Client: The target is cytoplasmic protein USSDB7A, from Acidobacteriaceae.

Target sequence: MSDQGVDYFLKLDGAQGESQHISHTNEIRVLNWSWGGYSESTVGRTQGSGAGKVTMEPITIVAELDSAYTKLAGFLTQGKHISSGTLSAVKQGSNNQDFITIQLTEVFVASMNVTASGQVPVVNLTLTYKSINTQYKMQNAQGNLTTAGTHTYDASTNQTS

Starting minibinder: DDDEEKLEKIRSIASRFAEKRGIKSEEIERKGKKFLRYYITIDDFDELLRLLMENGFDPDEILKYLPFLGFTFIPENERNQ

In silico complex, binder last:
């Protein structure tokens, strides 16, 4: 069906991690992540007066504790934005091509904590953003990844495209 | 109406897909509203997208509605927890 392994990486401007992956060097290695939204009445559209709005949640990331920690802590305590960030998913055996790319603009670290779960300490991050763009690639008949779709949401205008 | 109808169709397909593949889900509550969150690997996600395309949804449309399903992406080795 598809490759067995997937690696996740987070690149945040100004906060270098310790990844040595050839395509994501010095990025933060991510163990898992989640992102979603909800609507009070309709998805992305309003069908009458007083219909609910779409609310897109912050992105939640569980990452390995690494050298990026002090920069991330600085961003949190200073309340400063990060110009851009990229969360990438890479299938092993796909010529190091990104399977999913999530690009964020005007990122803030809304929360951060460190937990020691099992053998490896992790950093739990919640990131807010002005905009989020999702790009997804699918494997074609030759096994190569090609762009299947994209979607953009802008939190400052509450609009999608 | 068109967006809501499409989201409900996608939710139905995703729910049956998750049940068939044993994908864990949990109900979460935000501001008094309840949502499902799926703990899904990239391989399961890829198969779900292919299934949705087979059911007549185009990829941009699928990505527009996917966040409202609530996914937590986990690595393959956590699938057996």
């Amino acid at each position: 069906m598809s490759d067995q392994g997937v690696d996740y990486f987070l690149k945040l401007d100004g906060a270098q991690g310790e990844s040595q992956h050839i395509s994501h060097t010095n990025e933060i290695r991510v163990l898992n992540w989640s992102w979603g939204g909800y609507s009070e009445s309709t998805v992305g559209r309003t069908q009458g007066s007083g219909a609910g709005k779409v609310t897109m949640e912050p992105i939640t990331i569980v990452a390995e504790l690494d050298s990026a920690y002090t920069k991330l802590a600085g961003f949190l305590t200073q309340g400063k934005h990060i110009s851009s960030g990229t969360l990438s998913a890479v299938k092993q055996g796909s010529n190091n091509q990104d399977f999913i790319t999530i690009q964020l603009t005007e990122v803030f670290v809304a929360s951060m904590n460190v937990t020691a779960s099992g053998q490896v300490p992790v950093v739990n991050l919640t990131l807010t953003y002005k905009s989020i763009n999702t790009q997804y690639k699918m494997q074609n008949a030759q096994g190569n990844l090609t762009t299947a779709g994209t979607h953009t949401y802008d939190a400052s205008t509450n609009q999608t495209s | 109406d068109d967006d809501e109808e499409k989201l409900e169709k996608i939710r139905s397909i995703a729910s049956r897909f998750a049940e068939k593949r044993g994908i864990k889900s949990e109900e979460i509550e935000r501001k008094g509203k309840k949502f499902l969150r799926y703990y899904i690997t990239i391989d399961d996600f890829d198969e779900l997208l292919r299934l949705l395309m087979e059911n007549g949804f185009d990829p941009d449309e699928i990505l527009k509605y996917l966040p409202f399903l609530g996914f937590t992406f986990i690595p393959e080795n956590e699938r057996n927890q």

All structures and binding outcomes here are computed predictions, not measurements.

Would you expect the binder mutation Pro67Leu to destabilise the complex?

Consultant: Yes, it is likely destabilised. Pro67, in the binder's third helix, rests against target Trp35, Gly36 and Met56 and shares a backbone hydrogen bond with Gly37. With leucine, no reliable placement emerges, perhaps because it is too bulky here.

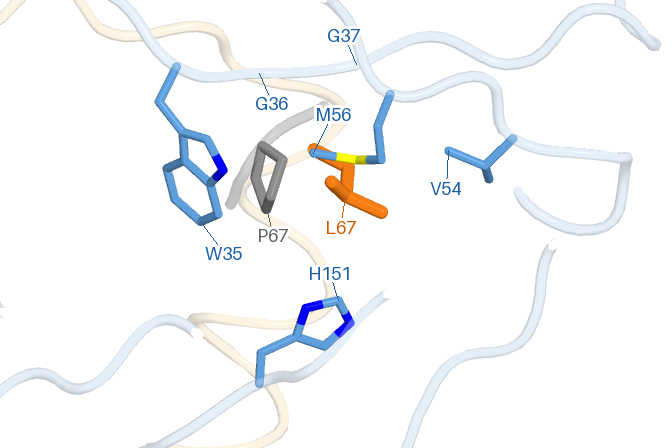
Pro67Leu near target Trp35, Gly37 and Met56, with the old side chain gray, the new one orange and target residues blue. These views use one predicted model apiece and draw its polar contacts as dashes; the text goes by what most predictions agree on, which may be fewer bonds.

Client: Could Glu4Phe with Leu63Arg boost predicted binding?

Consultant: No, the pair is expected to reduce it. Binder Glu4 only grazes target Ser41 and Thr42, while Leu63 lies against target Tyr136, Gly149 and Thr150. The variant's position is uncertain. A charge may suit Leu63's site poorly, but either mutation could be responsible.

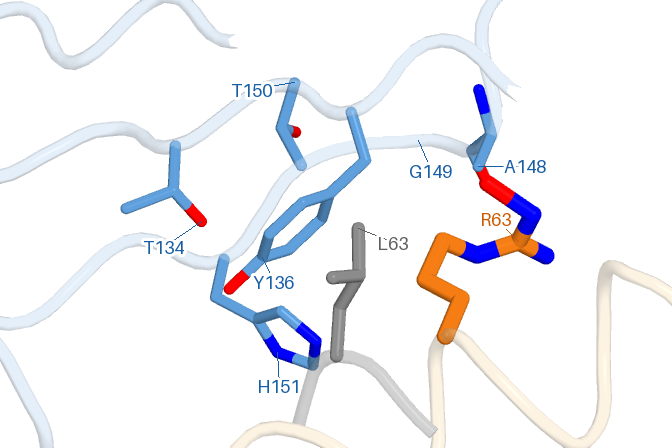
Leu63Arg near target Tyr136, Gly149 and Thr150.

Client: Claim: Asp60Lys with Leu63Ala binds better than the running best. Agree or disagree?

Consultant: Disagree; it is predicted to be about equal. The binder loses Asp60's hydrogen bond to the target's Thr150 backbone, along with Leu63's packing. New salt bridges, from binder Lys31 and Arg37 to target Glu40 and Glu57 respectively, may compensate. The starting design remains the running best.

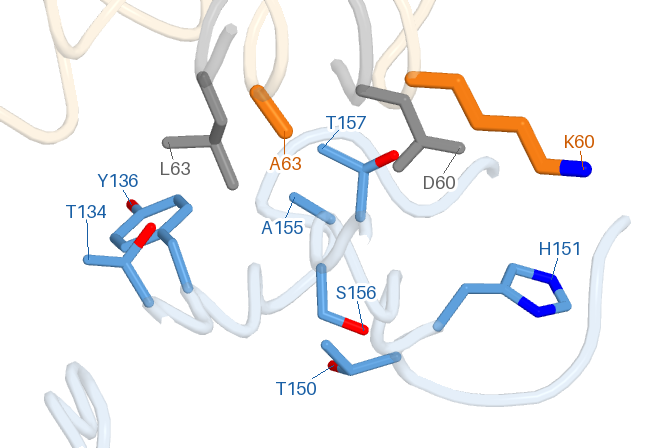
Leu63Ala and Asp60Lys near target Tyr136, Thr150 and His151.

Client: Would Pro67Ser with Leu69Gln destabilise the complex?

Consultant: No, it is likely stabilised, and both mutations enter the running best. Binder Ser67 keeps proline's contacts with target Trp35, Met56 and Gly37. Gln69 brushes the target from Trp35 to Gly37, where Leu69 made no lasting contact. Binder Leu66 now meets target Trp35, and the Lys31 and Arg37 salt bridges appear again. Neither mutation can be credited separately.

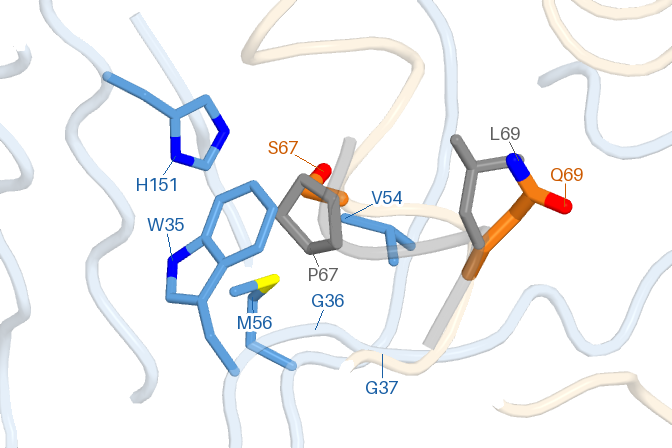
Pro67Ser and Leu69Gln near target Trp35, Gly36, Gly37 and Met56.

Client: Could Asp60Phe strengthen binding?

Consultant: No, it is predicted to weaken it greatly, leaving no dependable binding position. Binder Asp60 hydrogen-bonds to the target's Thr150 backbone, but the Lys60 design lost that bond without an overall cost. The large hydrophobic ring is therefore the likelier problem.

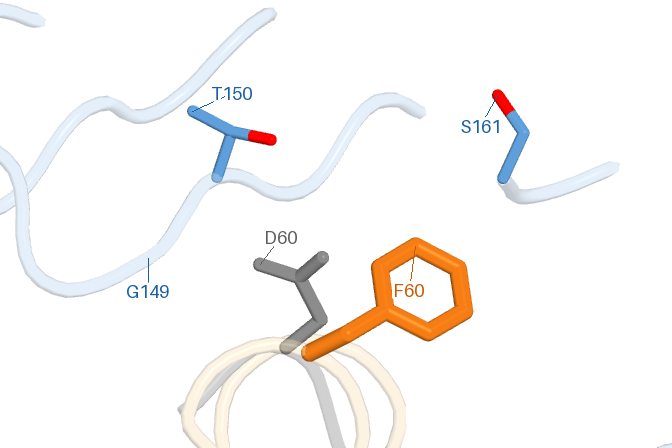
Asp60Phe laid onto the earlier design's pose, near target Gly149 and Thr150.

Client: I claim Gly70Pro beats the running best. Do you agree?

Consultant: I agree; it is predicted to bind better and is carried forward. Either residue only skims target Trp35 and Gly37, so proline may help by stiffening the loop before the binder's third strand. Binder Phe45 gains contact with target Trp35, Asp46 forms a salt bridge with target Lys91, and Ile42 gains a backbone hydrogen bond to target Tyr8.

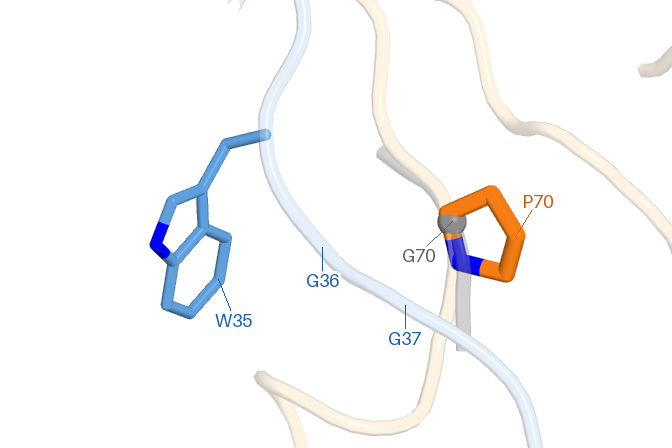
Gly70Pro near target Trp35, Gly36 and Gly37.

Client: Would you expect Phe73Ile to destabilise the complex?

Consultant: Yes, the predicted loss is large. Phe73, on the binder's third strand, touches target Tyr8, Trp33 and Trp35. Isoleucine keeps the backbone pairing with Trp33 but no longer reaches Trp35, and binder Leu66 loses that tryptophan too. This aromatic patch seems to need a broad, flat ring.

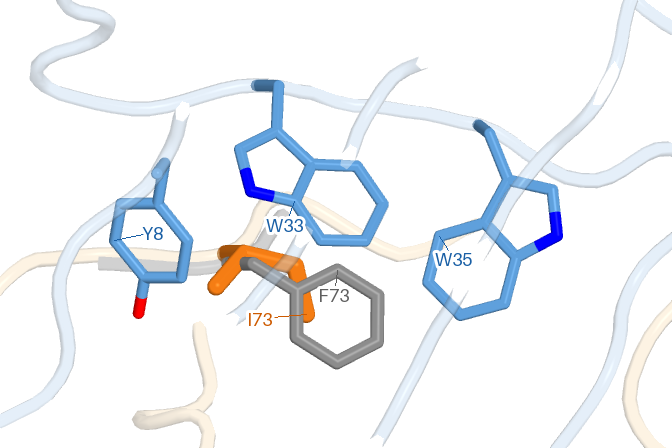
Phe73Ile near target Tyr8, Trp33 and Trp35.

Client: Could Ile42Ala boost binding?

Consultant: Yes, it is expected to, and it joins the running best. Ile42, in the binder's second helix, presses against target Ala89 and Ile100. Alanine instead nestles against target Val6, Tyr8 and Phe99, keeping the backbone hydrogen bond to Tyr8. The smaller side chain may let the helix seat more comfortably.

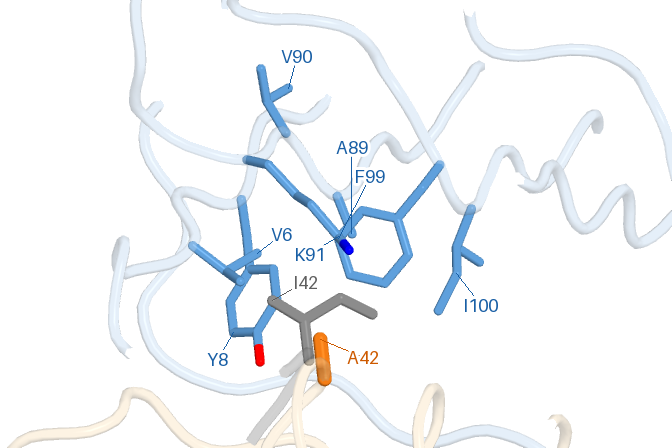
Ile42Ala near target Val6, Tyr8, Ala89, Phe99 and Ile100.

Client: Claim: Ile74Leu improves on the running best. Agree or disagree?

Consultant: Disagree; predicted binding is worse. Both residues make a backbone hydrogen bond to target Tyr8, and only a distant contact, binder Glu4 with target Arg45, disappears. The contacts explain little, though isoleucine's branching near the backbone generally suits a strand better.

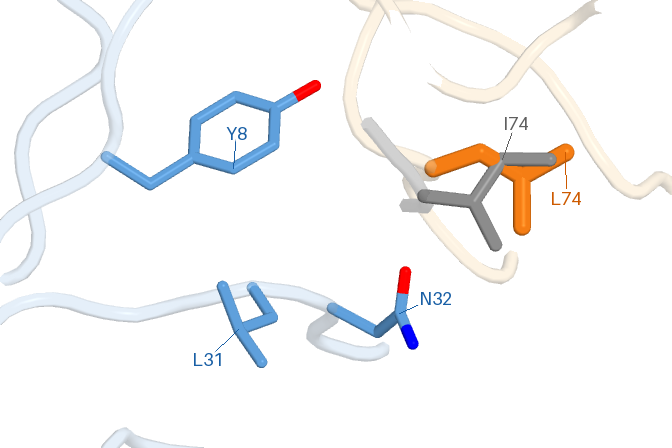
Ile74Leu near target Tyr8, Leu31 and Asn32.

Client: Would Phe68Leu make the complex less stable?

Consultant: No, stability likely stays the same. Binder Phe68 touches target Ala51 and Val54, and leucine retains Val54. A smaller hydrophobic group seems sufficient, but the running best keeps phenylalanine.

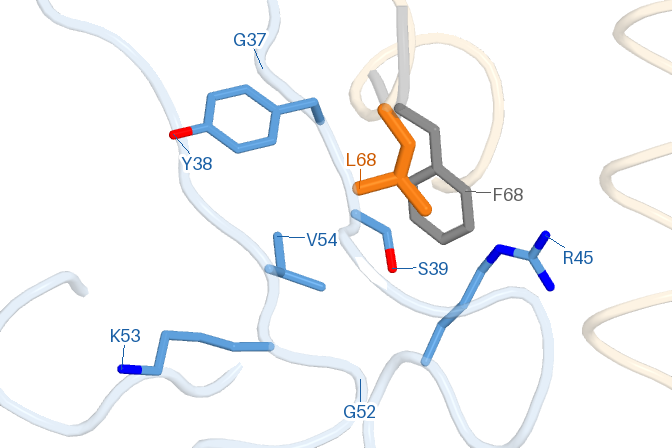
Phe68Leu near target Gly37, Tyr38 and Val54.

Client: Could Thr41Gln with Ser67Leu raise affinity?

Consultant: No, predicted affinity falls sharply. Binder position 41 only grazes target Tyr8, before and after. Leu67 keeps serine's contacts and reaches target His151, while binder Leu63 loses that histidine. Crowding would fit the earlier Pro67Leu result, although Thr41Gln may contribute.

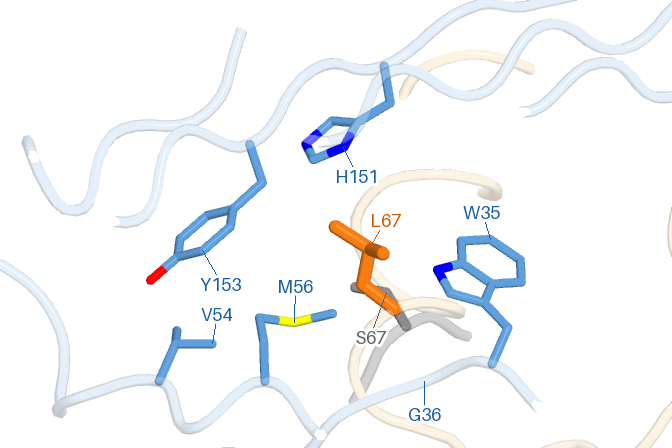
Ser67Leu near target Trp35, Met56 and His151.

Client: Suppose I say Lys33Arg with Leu63Met binds better than the running best. Do you agree?

Consultant: No, it is predicted to bind worse. Binder Arg33 loses lysine's hydrogen bond to the target's Glu40 backbone. Met63 gains target Trp35 but gives up Thr150 and His151. This design alone cannot tell us which change matters.

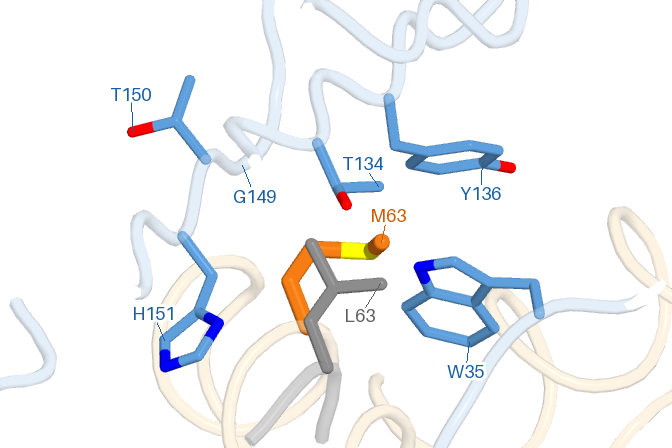
Leu63Met near target Trp35, Tyr136, Thr150 and His151.

Client: Would you expect Phe45Arg to destabilise the complex?

Consultant: Yes, severely, according to the prediction. Binder Phe45 sits against target Trp35 and Ile100, whereas the arginine variant finds no convincing placement. Burying a charge against these nonpolar side chains is probably costly.

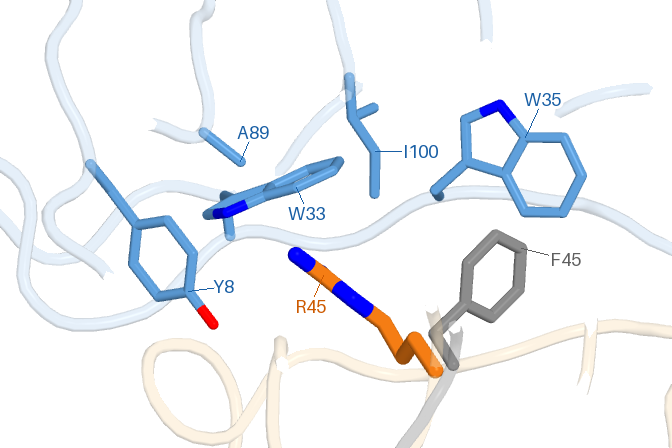
Phe45Arg laid onto the earlier design's pose, near target Trp33, Trp35 and Ile100.

Client: Could Leu63Met with Asn77Ser boost binding?

Consultant: No, the pair is predicted to reduce it a great deal. Binder position 77 has no lasting target contact with either residue. Met63 keeps most of leucine's partners but again misses target His151. Suspicion falls on the flexible methionine, though the contacts don't explain so large a drop.

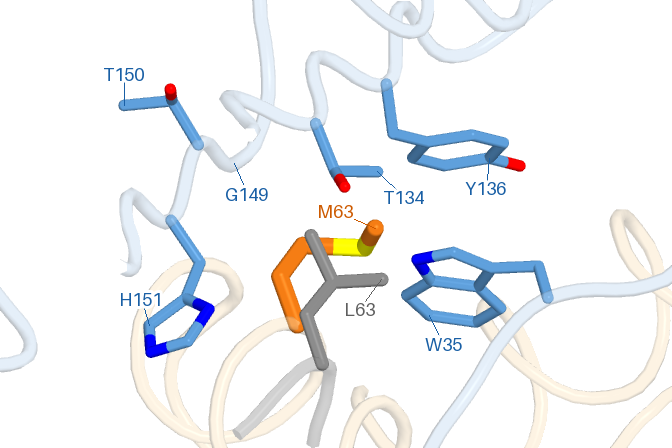
Leu63Met near target Thr134, Tyr136, Thr150 and His151.

Client: Claim: Asp3Asn with Lys31Arg outdoes the running best. Agree or disagree?

Consultant: Disagree; they are predicted to be about equal, so neither mutation is kept. Binder Asn3 loses aspartate's hydrogen bond to the target's Gly50 backbone, while Arg31 preserves the salt bridge to target Glu40. Binder Glu4 also leaves target Arg45, suggesting that these contacts at the binder's N-terminus matter little.

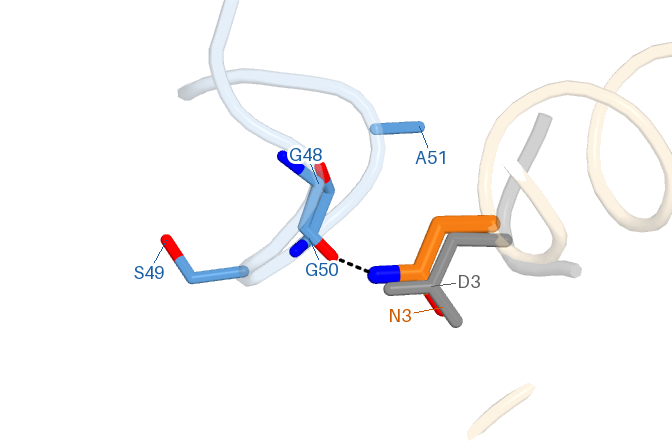
Asp3Asn near target Ser49, Gly50 and Ala51.

Client: Would Lys33Arg alone destabilise the complex?

Consultant: No, stability is likely unchanged, and lysine stays. The binder trades its hydrogen bond to the target's Glu40 backbone for contact with target Ser41. This tolerance points to Leu63Met as the cause of their earlier combined loss.

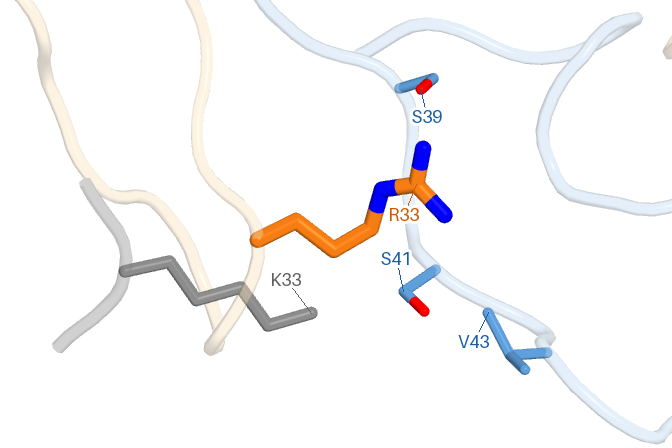
Lys33Arg near target Ser39, Ser41 and Val43, with the old binder laid onto the new pose.

Client: Could Leu66Val tighten binding?

Consultant: No, it is expected to loosen it greatly. Binder Leu66 touches target Trp35, but valine makes no lasting contact. The binder shifts, and its Leu63 loses target Thr134 and His151. Valine is probably too short, and it is also less suited to a helix.

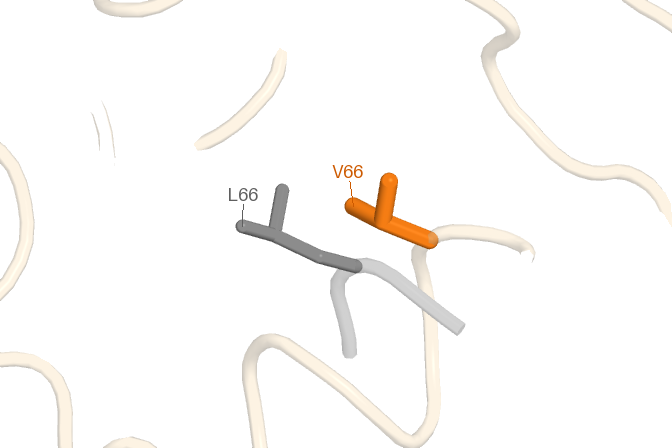
Leu66Val, with the old binder laid onto the new pose and no target residue close enough to draw.

Client: Claim: Pro70Val binds better than the running best. Agree or disagree?

Consultant: Disagree; predicted binding is far worse. Binder Pro70 skims the target from Trp35 to Gly37, whereas valine lies against target Trp33 and pairs with its backbone. Binder Phe73 meanwhile loses target Trp35. The strand may slip out of alignment, consistent with proline holding this loop in a useful shape.

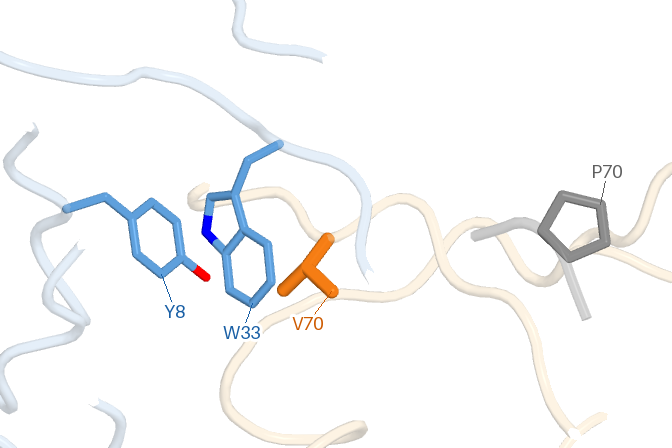
Pro70Val near target Tyr8 and Trp33, with the old binder laid onto the new pose.

Client: Which design is best overall?

Consultant: The one carrying Ile42Ala, Pro67Ser, Leu69Gln and Gly70Pro. It is predicted to bind far better than the starting design, with a confidently modelled interface.

Its sequence is: DDDEEKLEKIRSIASRFAEKRGIKSEEIERKGKKFLRYYITADDFDELLRLLMENGFDPDEILKYLSFQPFTFIPENERNQ

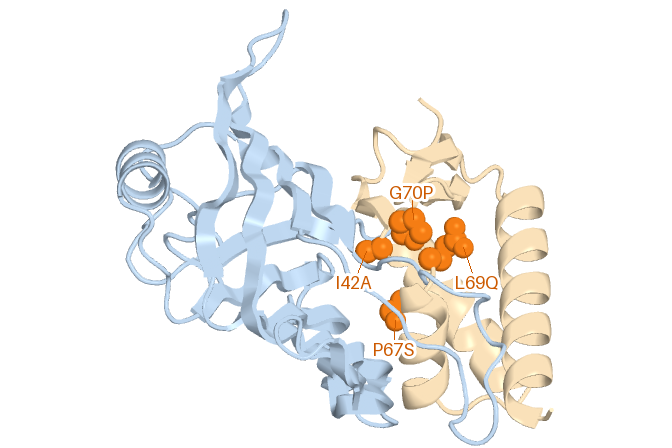
The whole final complex, with the target pale blue, the binder pale orange and side chains that differ from the start as orange spheres.

Client: What does this target want from a binder?

Consultant: The predictions favor hydrophobic cover for target Trp35, supplied by binder Phe45, Leu66 and Phe73. Arginine at 45, valine at 66 and isoleucine at 73 each carry a heavy predicted cost. Binder Phe71 and Phe73 also pair their backbones with target Trp35 and Trp33. Proline at 70 and isoleucine at 74 are preferred, probably because they support that strand's shape.

Small residues are favored where space seems limited: alanine at binder position 42, facing target Val6, Tyr8 and Phe99, and serine rather than leucine at 67. Leucine is the safest choice at 63, against target Tyr136 and His151. Designs with methionine or arginine there fare worse, although one with alanine holds level.

Around this core, the best model pairs binder Asp46 with target Lys91, binder Lys31 with target Glu40, and binder Arg30 and Arg37 with target Glu57. Binder positions 3, 31, 33 and 68 appear to tolerate conservative changes. The predictions argue against a bulky ring at 60, extra bulk at 67, and mutations that pull the binder's hydrophobic core away from target Trp35.